Student: The target is a bacterial dehydratase, or possibly one domain of it: MSEPAPGTVLPALTFGPFSRTLLALYAGVSGDHDPVHIDIDFAREAGLPDVFAHGMLSFGVLSRVVTRWSGMACLRSFRARFVSITHVHDLITCRGTVTEYLDEAGERRARIDLVVTAQDGRTTLTGEAVVAVDGFRDPPA

The starting binder is a nanobody: QVQLQESGGGLVQAGGSLRLSCAASGSTSIIERAGWYRQAPGKQREFVAISYGDDLFYAGSVKGRFTISRDNAKNTVYLQMNSLEPEDTAVYYCNVKIEGFEYWGQGTQVTVSA

In silico complex, binder last:
Amino acid sequence: MSEPAPGTVLPALTFGPFSRTLLALYAGVSGDHDPVHIDIDFAREAGLPDVFAHGMLSFGVLSRVVTRWSGMACLRSFRARFVSITHVHDLITCRGTVTEYLDEAGERRARIDLVVTAQDGRTTLTGEAVVAVDGFRDPPA
Amino acid sequence: QVQLQESGGGLVQAGGSLRLSCAASGSTSIIERAGWYRQAPGKQREFVAISYGDDLFYAGSVKGRFTISRDNAKNTVYLQMNSLEPEDTAVYYCNVKIEGFEYWGQGTQVTVSA
Repeated sequence: MSEPAPGTVLPALTFGPFSRTLLALYAGVSGDHDPVHIDIDFAREAGLPDVFAHGMLSFGVLSRVVTRWSGMACLRSFRARFVSITHVHDLITCRGTVTEYLDEAGERRARIDLVVTAQDGRTTLTGEAVVAVDGFRDPPA
Repeated sequence: QVQLQESGGGLVQAGGSLRLSCAASGSTSIIERAGWYRQAPGKQREFVAISYGDDLFYAGSVKGRFTISRDNAKNTVYLQMNSLEPEDTAVYYCNVKIEGFEYWGQGTQVTVSA
């Protein structure tokens, strides 16, 4: 693929709703059995209005913005900061923006800023990825 | 291997204040959720406060009196406890969630005398 200009926005990814069924399934497959994600009575006793989504579920969804754009093999680093909860039944939109190019470890790489927003405009995650940029820069004829 | 170190407990008179600290070490991974729980003698461990990014949640019995905060640069979670009552006497435990796994501190004693 051609090297995109800084400021280029990656294709967005929308995911959800984060149904109670989805959270229950994710709890089972991930091994994250924290009752704030599963048990409404526990969550309300803890002062929450309802169960809420596992942060790592949203983290995983966000990573797909990058990996489907660059491929998994090109991913060099991926990190995120948890900003706010994803409520049950939320829809999220994951976005990435190419911010700069780097030369690291003998390899040209792109830095991508990442953000996740819920349907009401809340930011739930922010993050950063670094990916290798290959083959589409002046390949031999 | 994440290690949690709690500090700041002690003996205080009713109406007084204490600030608990919980420093996480042994990982540079992001903290998804941090919180405080407590256990009084003969009772089950109960929820006190949770911080998830900018979202803060409190048990009804401490709301308005206790404040949870975080210093992400130091990987440290705080609990400011004001207007302490004898019913707040308990061992207080720090809890953090990193990469889907929960970690617990060993606890710090808080004793509130009448």

With residues numbered sequentially along each chain, what does the site look like?

Tutor: All structures and binding outcomes here are computational predictions, with no experimental measurements behind them. The target offers acidic loop residues, Asp32 and Asp34, near His37. It also has a largely nonpolar surface including Leu48, Phe52, Gly55, Met56, Phe59 and Ile85, and a strand running from Ala80 to Phe82.

The binder's CDR1 sets Ile30 and Glu32 against the target's Phe82, while its CDR2 follows the target from Phe82 to Ile85. The binder's Arg33 and Lys97 face the acidic loop.

Student: What does the first round, E32L+Y52H+G53F, do to the binder?

Tutor: It ranks far worse than the start, and the model cannot place it reliably. In the starting binder, Glu32 hydrogen-bonds to the backbone of the target's Gly55, which leucine's side chain cannot do. The binder's Tyr52 lies against the target's Phe52, Phe82, Ser84 and Ile85, and its Gly53 skims the target's Phe82 and Val83. Any of the replacements could be responsible.

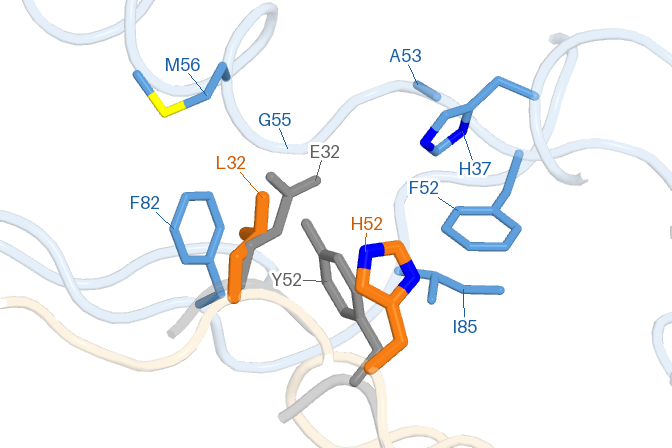
Y52H and E32L are overlaid on the earlier pose near the target's Phe52, Gly55 and Phe82, with old side chains gray, new ones orange and target residues blue. Only one of the repeated predictions is pictured each time, with dashes for its possible hydrogen bonds; the text counts only contacts that most of the models share.

Student: What about Y52W by itself?

Tutor: That scores below the start. Tryptophan still meets the target's Phe52 and Ile85, but trades Phe82 and Ser84 for His37 and Gly55. The binder's Glu32 also shifts, gaining contact with the target's Met56. The larger ring may fit this space less well and disturb its neighbor.

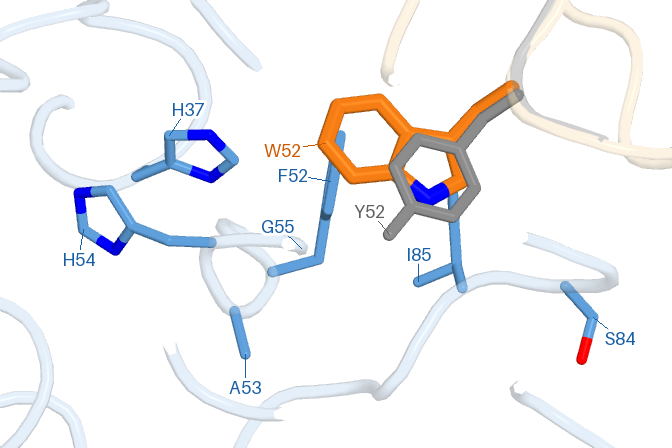
Y52W is shown with the target's His37, Phe52, Gly55 and Ile85.

Student: And G53V?

Tutor: Binding is predicted to weaken greatly, and no dependable pose emerges. The binder's Gly53 only grazes the target's Phe82 and Val83, but it may leave needed room or permit a CDR2 backbone shape that other residues resist. Either would fit the earlier result with phenylalanine here.

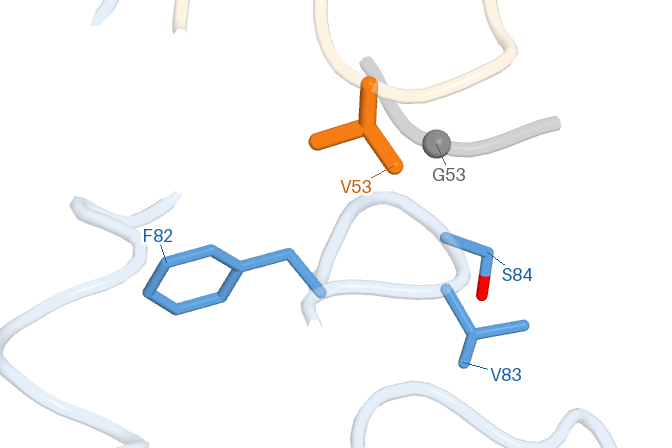
G53V is shown beside the target's Phe82, Val83 and Ser84.

Student: How does I30F+E32Y+Y52F fare?

Tutor: It is far less likely to bind, by the model, and its placement is uncertain. The binder's Ile30, which rests on the target's Phe59 and Phe82, becomes bulkier, while position 32 loses its carboxylate and position 52 its hydroxyl. All sit around the target's Phe82, so crowding is possible, but their effects cannot be separated.

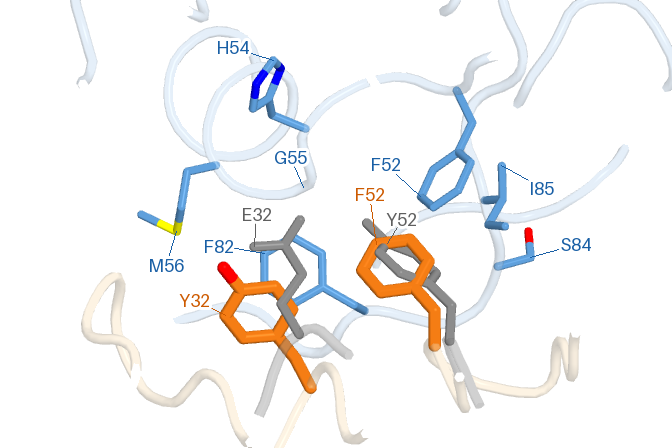
Y52F and E32Y are shown with the target's Phe52, Gly55, Met56 and Phe82.

Student: The binder's Glu32 is near the target's Asp32, a like charge. What happens with E32H?

Tutor: The variant ranks far worse, with no settled binding position. Glutamate's hydrogen bond to the target's Gly55 backbone and its fit against Gly55 and Phe82 probably outweigh the repulsion. That reading also suits the leucine and tyrosine variants, though only histidine is tested alone.

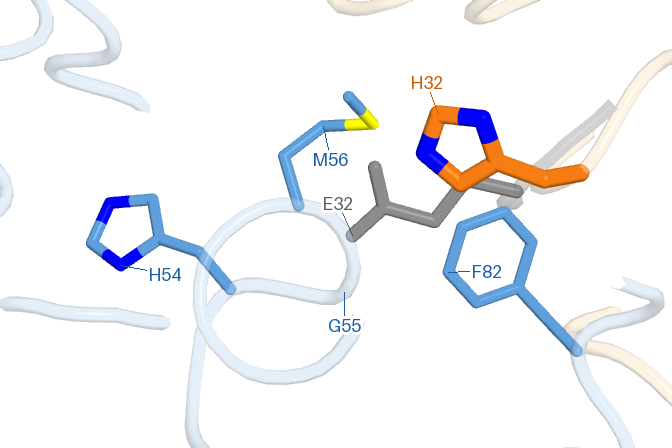
E32H is shown near the target's His54, Gly55, Met56 and Phe82.

Student: What does K97L do in CDR3?

Tutor: It scores far below the start, and the model finds no convincing complex. The binder's Lys97 forms salt bridges with the target's Asp32 and Asp34 and a hydrogen bond to His37. Leucine can supply none of these, so this polar cluster probably loses an anchor.

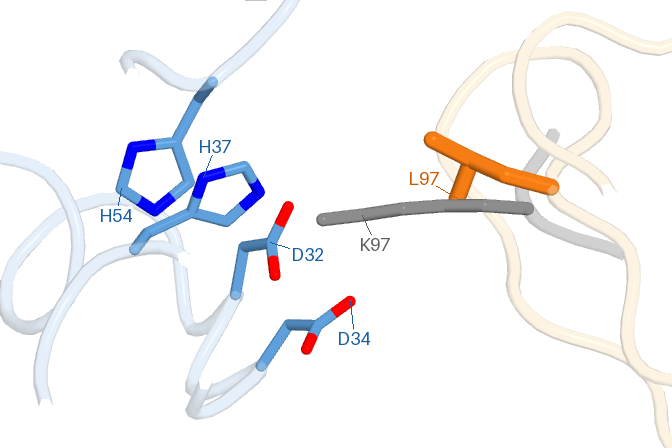
K97L is overlaid on the earlier pose by the target's Asp32, Asp34 and His37.

Student: How about D54N+D55K+E102S?

Tutor: The combination is far inferior by the score and cannot be positioned with confidence. In the starting binder, Asp54 pairs backbone to backbone with the target's Val83, while Asp55 touches Ser84 and hydrogen-bonds to the Ile85 backbone. Lysine could disrupt that bond. Removing the binder's Glu102 should ease repulsion from the target's Asp34, but any benefit is hidden.

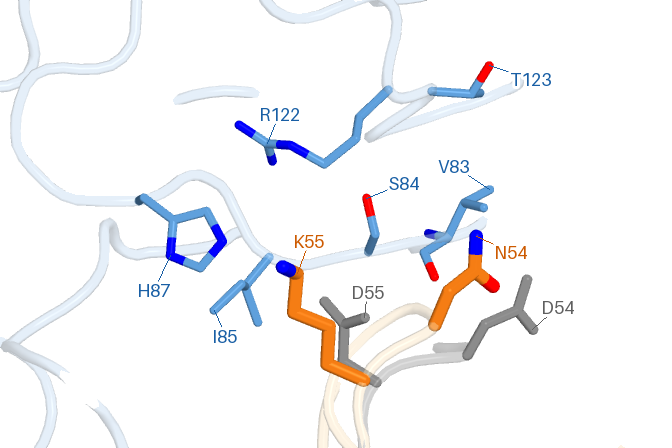
D55K and D54N are overlaid on the earlier pose near the target's Val83, Ser84 and Ile85.

Student: And I31R+D54Y+G100Q?

Tutor: This ranks worse. The binder's Tyr54 keeps the backbone bond to the target's Val83, leans against that residue and adds a hydrogen bond to Arg81. The binder's positions 31 and 100 remain marginal contacts, while its Ile30 loses the target's Phe82. That loss may outweigh the gains, though it cannot be traced to one replacement.

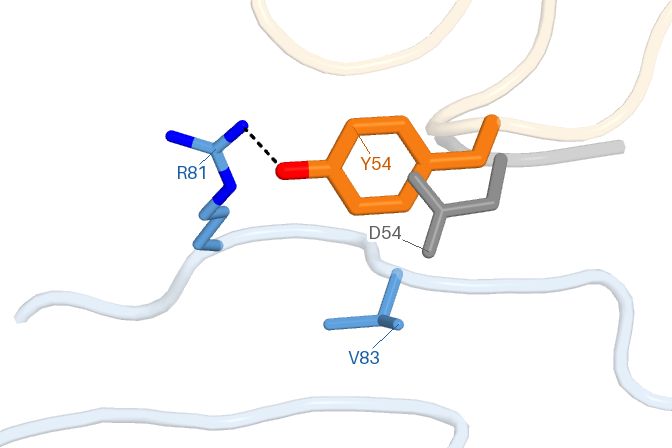
D54Y is shown with the target's Arg81 and Val83.

Student: K97R keeps the positive charge. How does it compare?

Tutor: It is predicted to weaken binding. Arginine lies against the target's Asp32 and keeps that salt bridge, but loses the links to Asp34 and His37. Together with the leucine result, this suggests that the cluster needs both a positive charge and the compact tip of lysine.

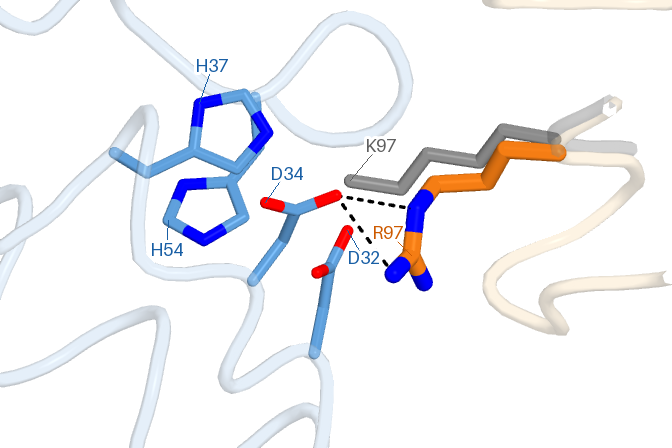
K97R is shown among the target's Asp32, Asp34, His37 and His54.

Student: What comes of Y52S+D55Y+K97Y?

Tutor: It scores far below the start, with no trustworthy pose. The binder gives up its ring at 52, its carboxylate beside the target's Ile85 and its charge facing the target's Asp32 and Asp34. Losing Lys97 might be enough, but the other replacements could contribute.

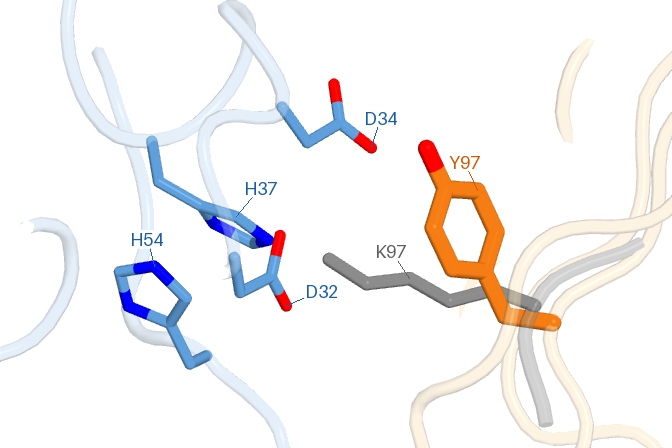
K97Y is overlaid on the earlier pose near the target's Asp32, Asp34 and His37.

Student: What about E99I?

Tutor: The ranking is about the same, so the start remains the best design so far. Glutamate and isoleucine alike only brush the target's Met56. A nonpolar side chain apparently gains little with so slight a contact.

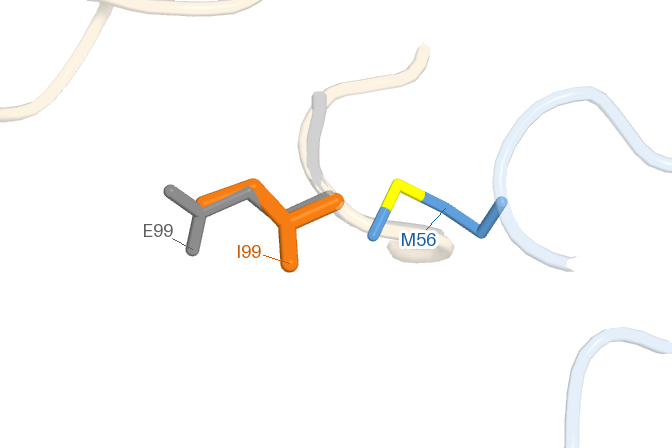
E99I is shown beside the target's Met56.

Student: And I30F+D55L+K97L?

Tutor: By the model, it is much less likely to bind, and its pose is unresolved. Leucines cannot reproduce the polar bonds from the binder's Asp55 to the target's Ile85, or from its Lys97 to the acidic loop. K97L does comparable damage alone, so this round says little about the other replacements.

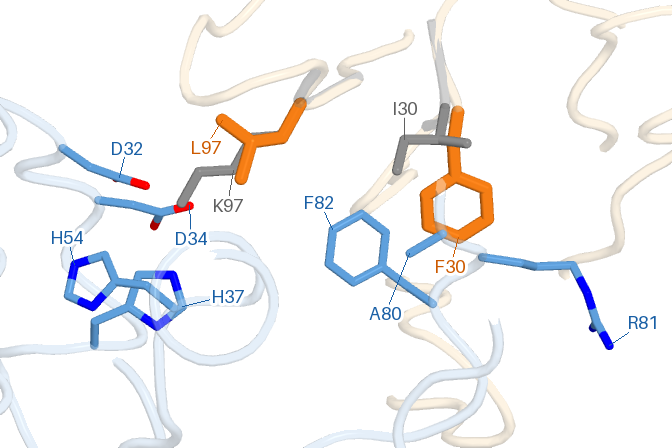
K97L and I30F are overlaid on the earlier pose with the target's Asp32, Asp34, His37 and Phe82.

Student: What does I30L do?

Tutor: It ranks better and becomes the best design so far. Leucine keeps isoleucine's contacts with the target's Phe59 and Phe82 and also reaches Met56 and Ala80. The side chains are the same size, so branching farther from the backbone probably suits this nonpolar patch.

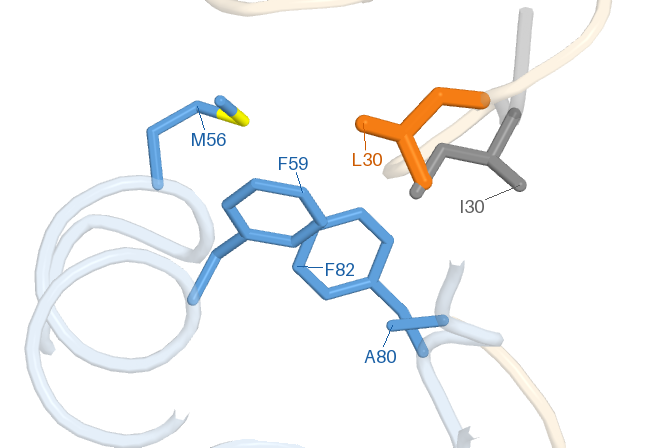
I30L is shown against the target's Met56, Phe59, Ala80 and Phe82.

Student: With Leu30 in place, how does A34M fare?

Tutor: It is predicted to strengthen binding and is carried forward. Neither alanine nor methionine here has a persistent contact with the target. Elsewhere, the binder's Ser29 gains contact with the target's Phe59 and a backbone hydrogen bond with Ala80, and its Leu30 reaches the target's Gly55. The binder's Tyr52, however, loses the target's Phe82 and Ser84, and a salt bridge from its Asp54 to the target's Arg81 disappears. Methionine may reposition the loops from within, but the contacts do not clearly explain the gain.

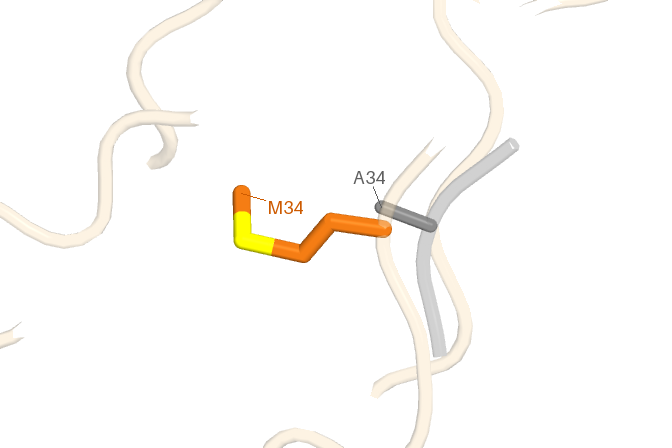
A34M is shown with no target residue close enough to be drawn.

Student: What happens on adding R33Y+D54E+E102Q?

Tutor: The result scores above the best design so far and takes its place. At the target's Asp34, a hydrogen bond from the binder's Tyr33 replaces arginine's salt bridge. The binder's Gln102 settles against that same aspartate, where Glu102 has no lasting contact in the preceding design. The binder's Glu54 keeps the backbone bond to the target's Val83 and now also nestles against it.

Meanwhile, the binder's Tyr37 meets the target's Phe42, and its Tyr52 regains Phe82 and Ser84, although the recent gains at its Ser29 and Leu30 vanish. A closer fit with less negative charge beside the acidic loop may help, but no single replacement can take the credit.

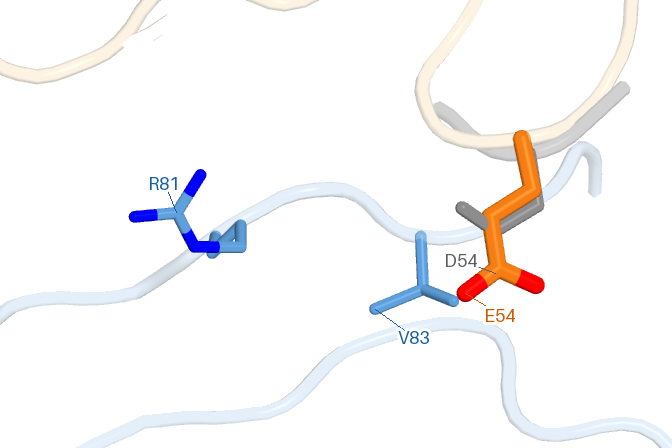
D54E is shown with the target's Arg81 and Val83.

Student: What about F57M on that design?

Tutor: The score is essentially unchanged, and Phe57 stays. Methionine retains the contacts with the target's Leu48 and Ile85 and adds Phe52, while the binder's Asp55 comes against the target's Ile85. Either nonpolar side chain seems adequate, and added contacts need not improve a prediction.

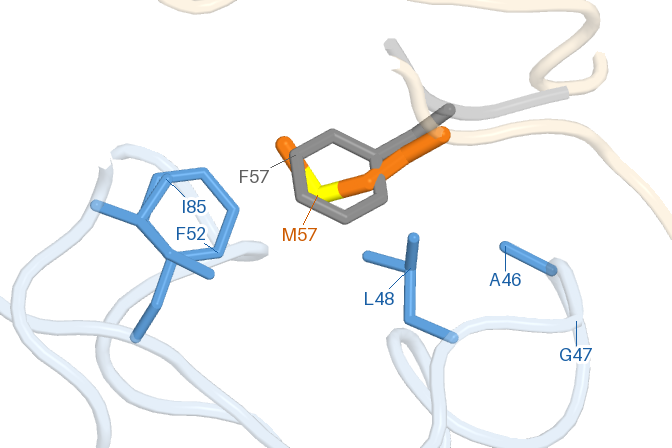
F57M is shown near the target's Leu48, Phe52 and Ile85.

Student: And S29D?

Tutor: It ranks about level with the best design so far and is not kept. Serine and aspartate both make only glancing contact with the target's Ala80. The binder's Glu32 gains a hydrogen bond to the target's Met56 backbone but lies less closely against Gly55, with no evident net effect.

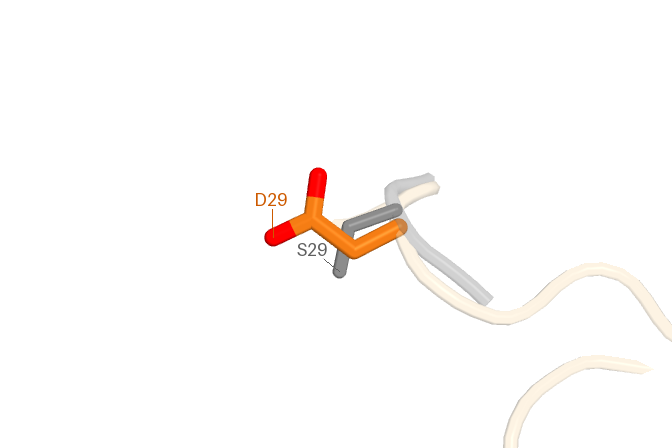
S29D is shown with no target residue near enough to be drawn.

Student: Which design is best overall?

Tutor: The one carrying I30L+R33Y+A34M+D54E+E102Q ranks far better than the start and has a confidently predicted interface: QVQLQESGGGLVQAGGSLRLSCAASGSTSLIEYMGWYRQAPGKQREFVAISYGEDLFYAGSVKGRFTISRDNAKNTVYLQMNSLEPEDTAVYYCNVKIEGFQYWGQGTQVTVSA

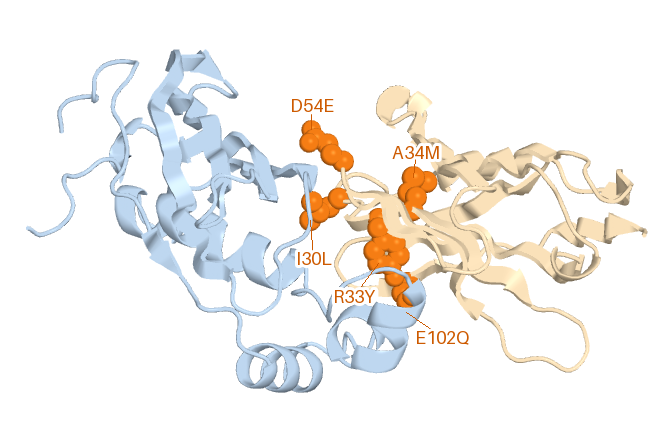
The final complex is shown with the target pale blue, the binder pale orange and side chains that differ from the start as orange spheres.

Student: What does this target want from a binder?

Tutor: The predictions favor lysine at binder position 97, linking the target's Asp32, Asp34 and His37, and glutamate at 32, bonding to the target's Gly55 backbone. They favor leucine at 30 for the target's Met56, Phe59, Ala80 and Phe82, and tyrosine at 52 between the target's Phe52, Phe82 and Ile85, with glycine at 53.

The best design also holds the backbones of the target's Val83 and Ile85 through its Glu54 and Asp55, and meets the target's Asp34 with neutral, polar Tyr33 and Gln102. Support for Tyr33, Glu54 and Gln102 applies only to the group. Methionine at binder position 34 seems to help indirectly, phenylalanine or methionine serves at 57, and the replacements tried at 29 and 99 matter little.

The predictions argue against replacing the binder's Lys97, even with arginine, removing its Glu32 merely because a like charge is near, enlarging its Tyr52 to tryptophan, or adding bulk at its Gly53.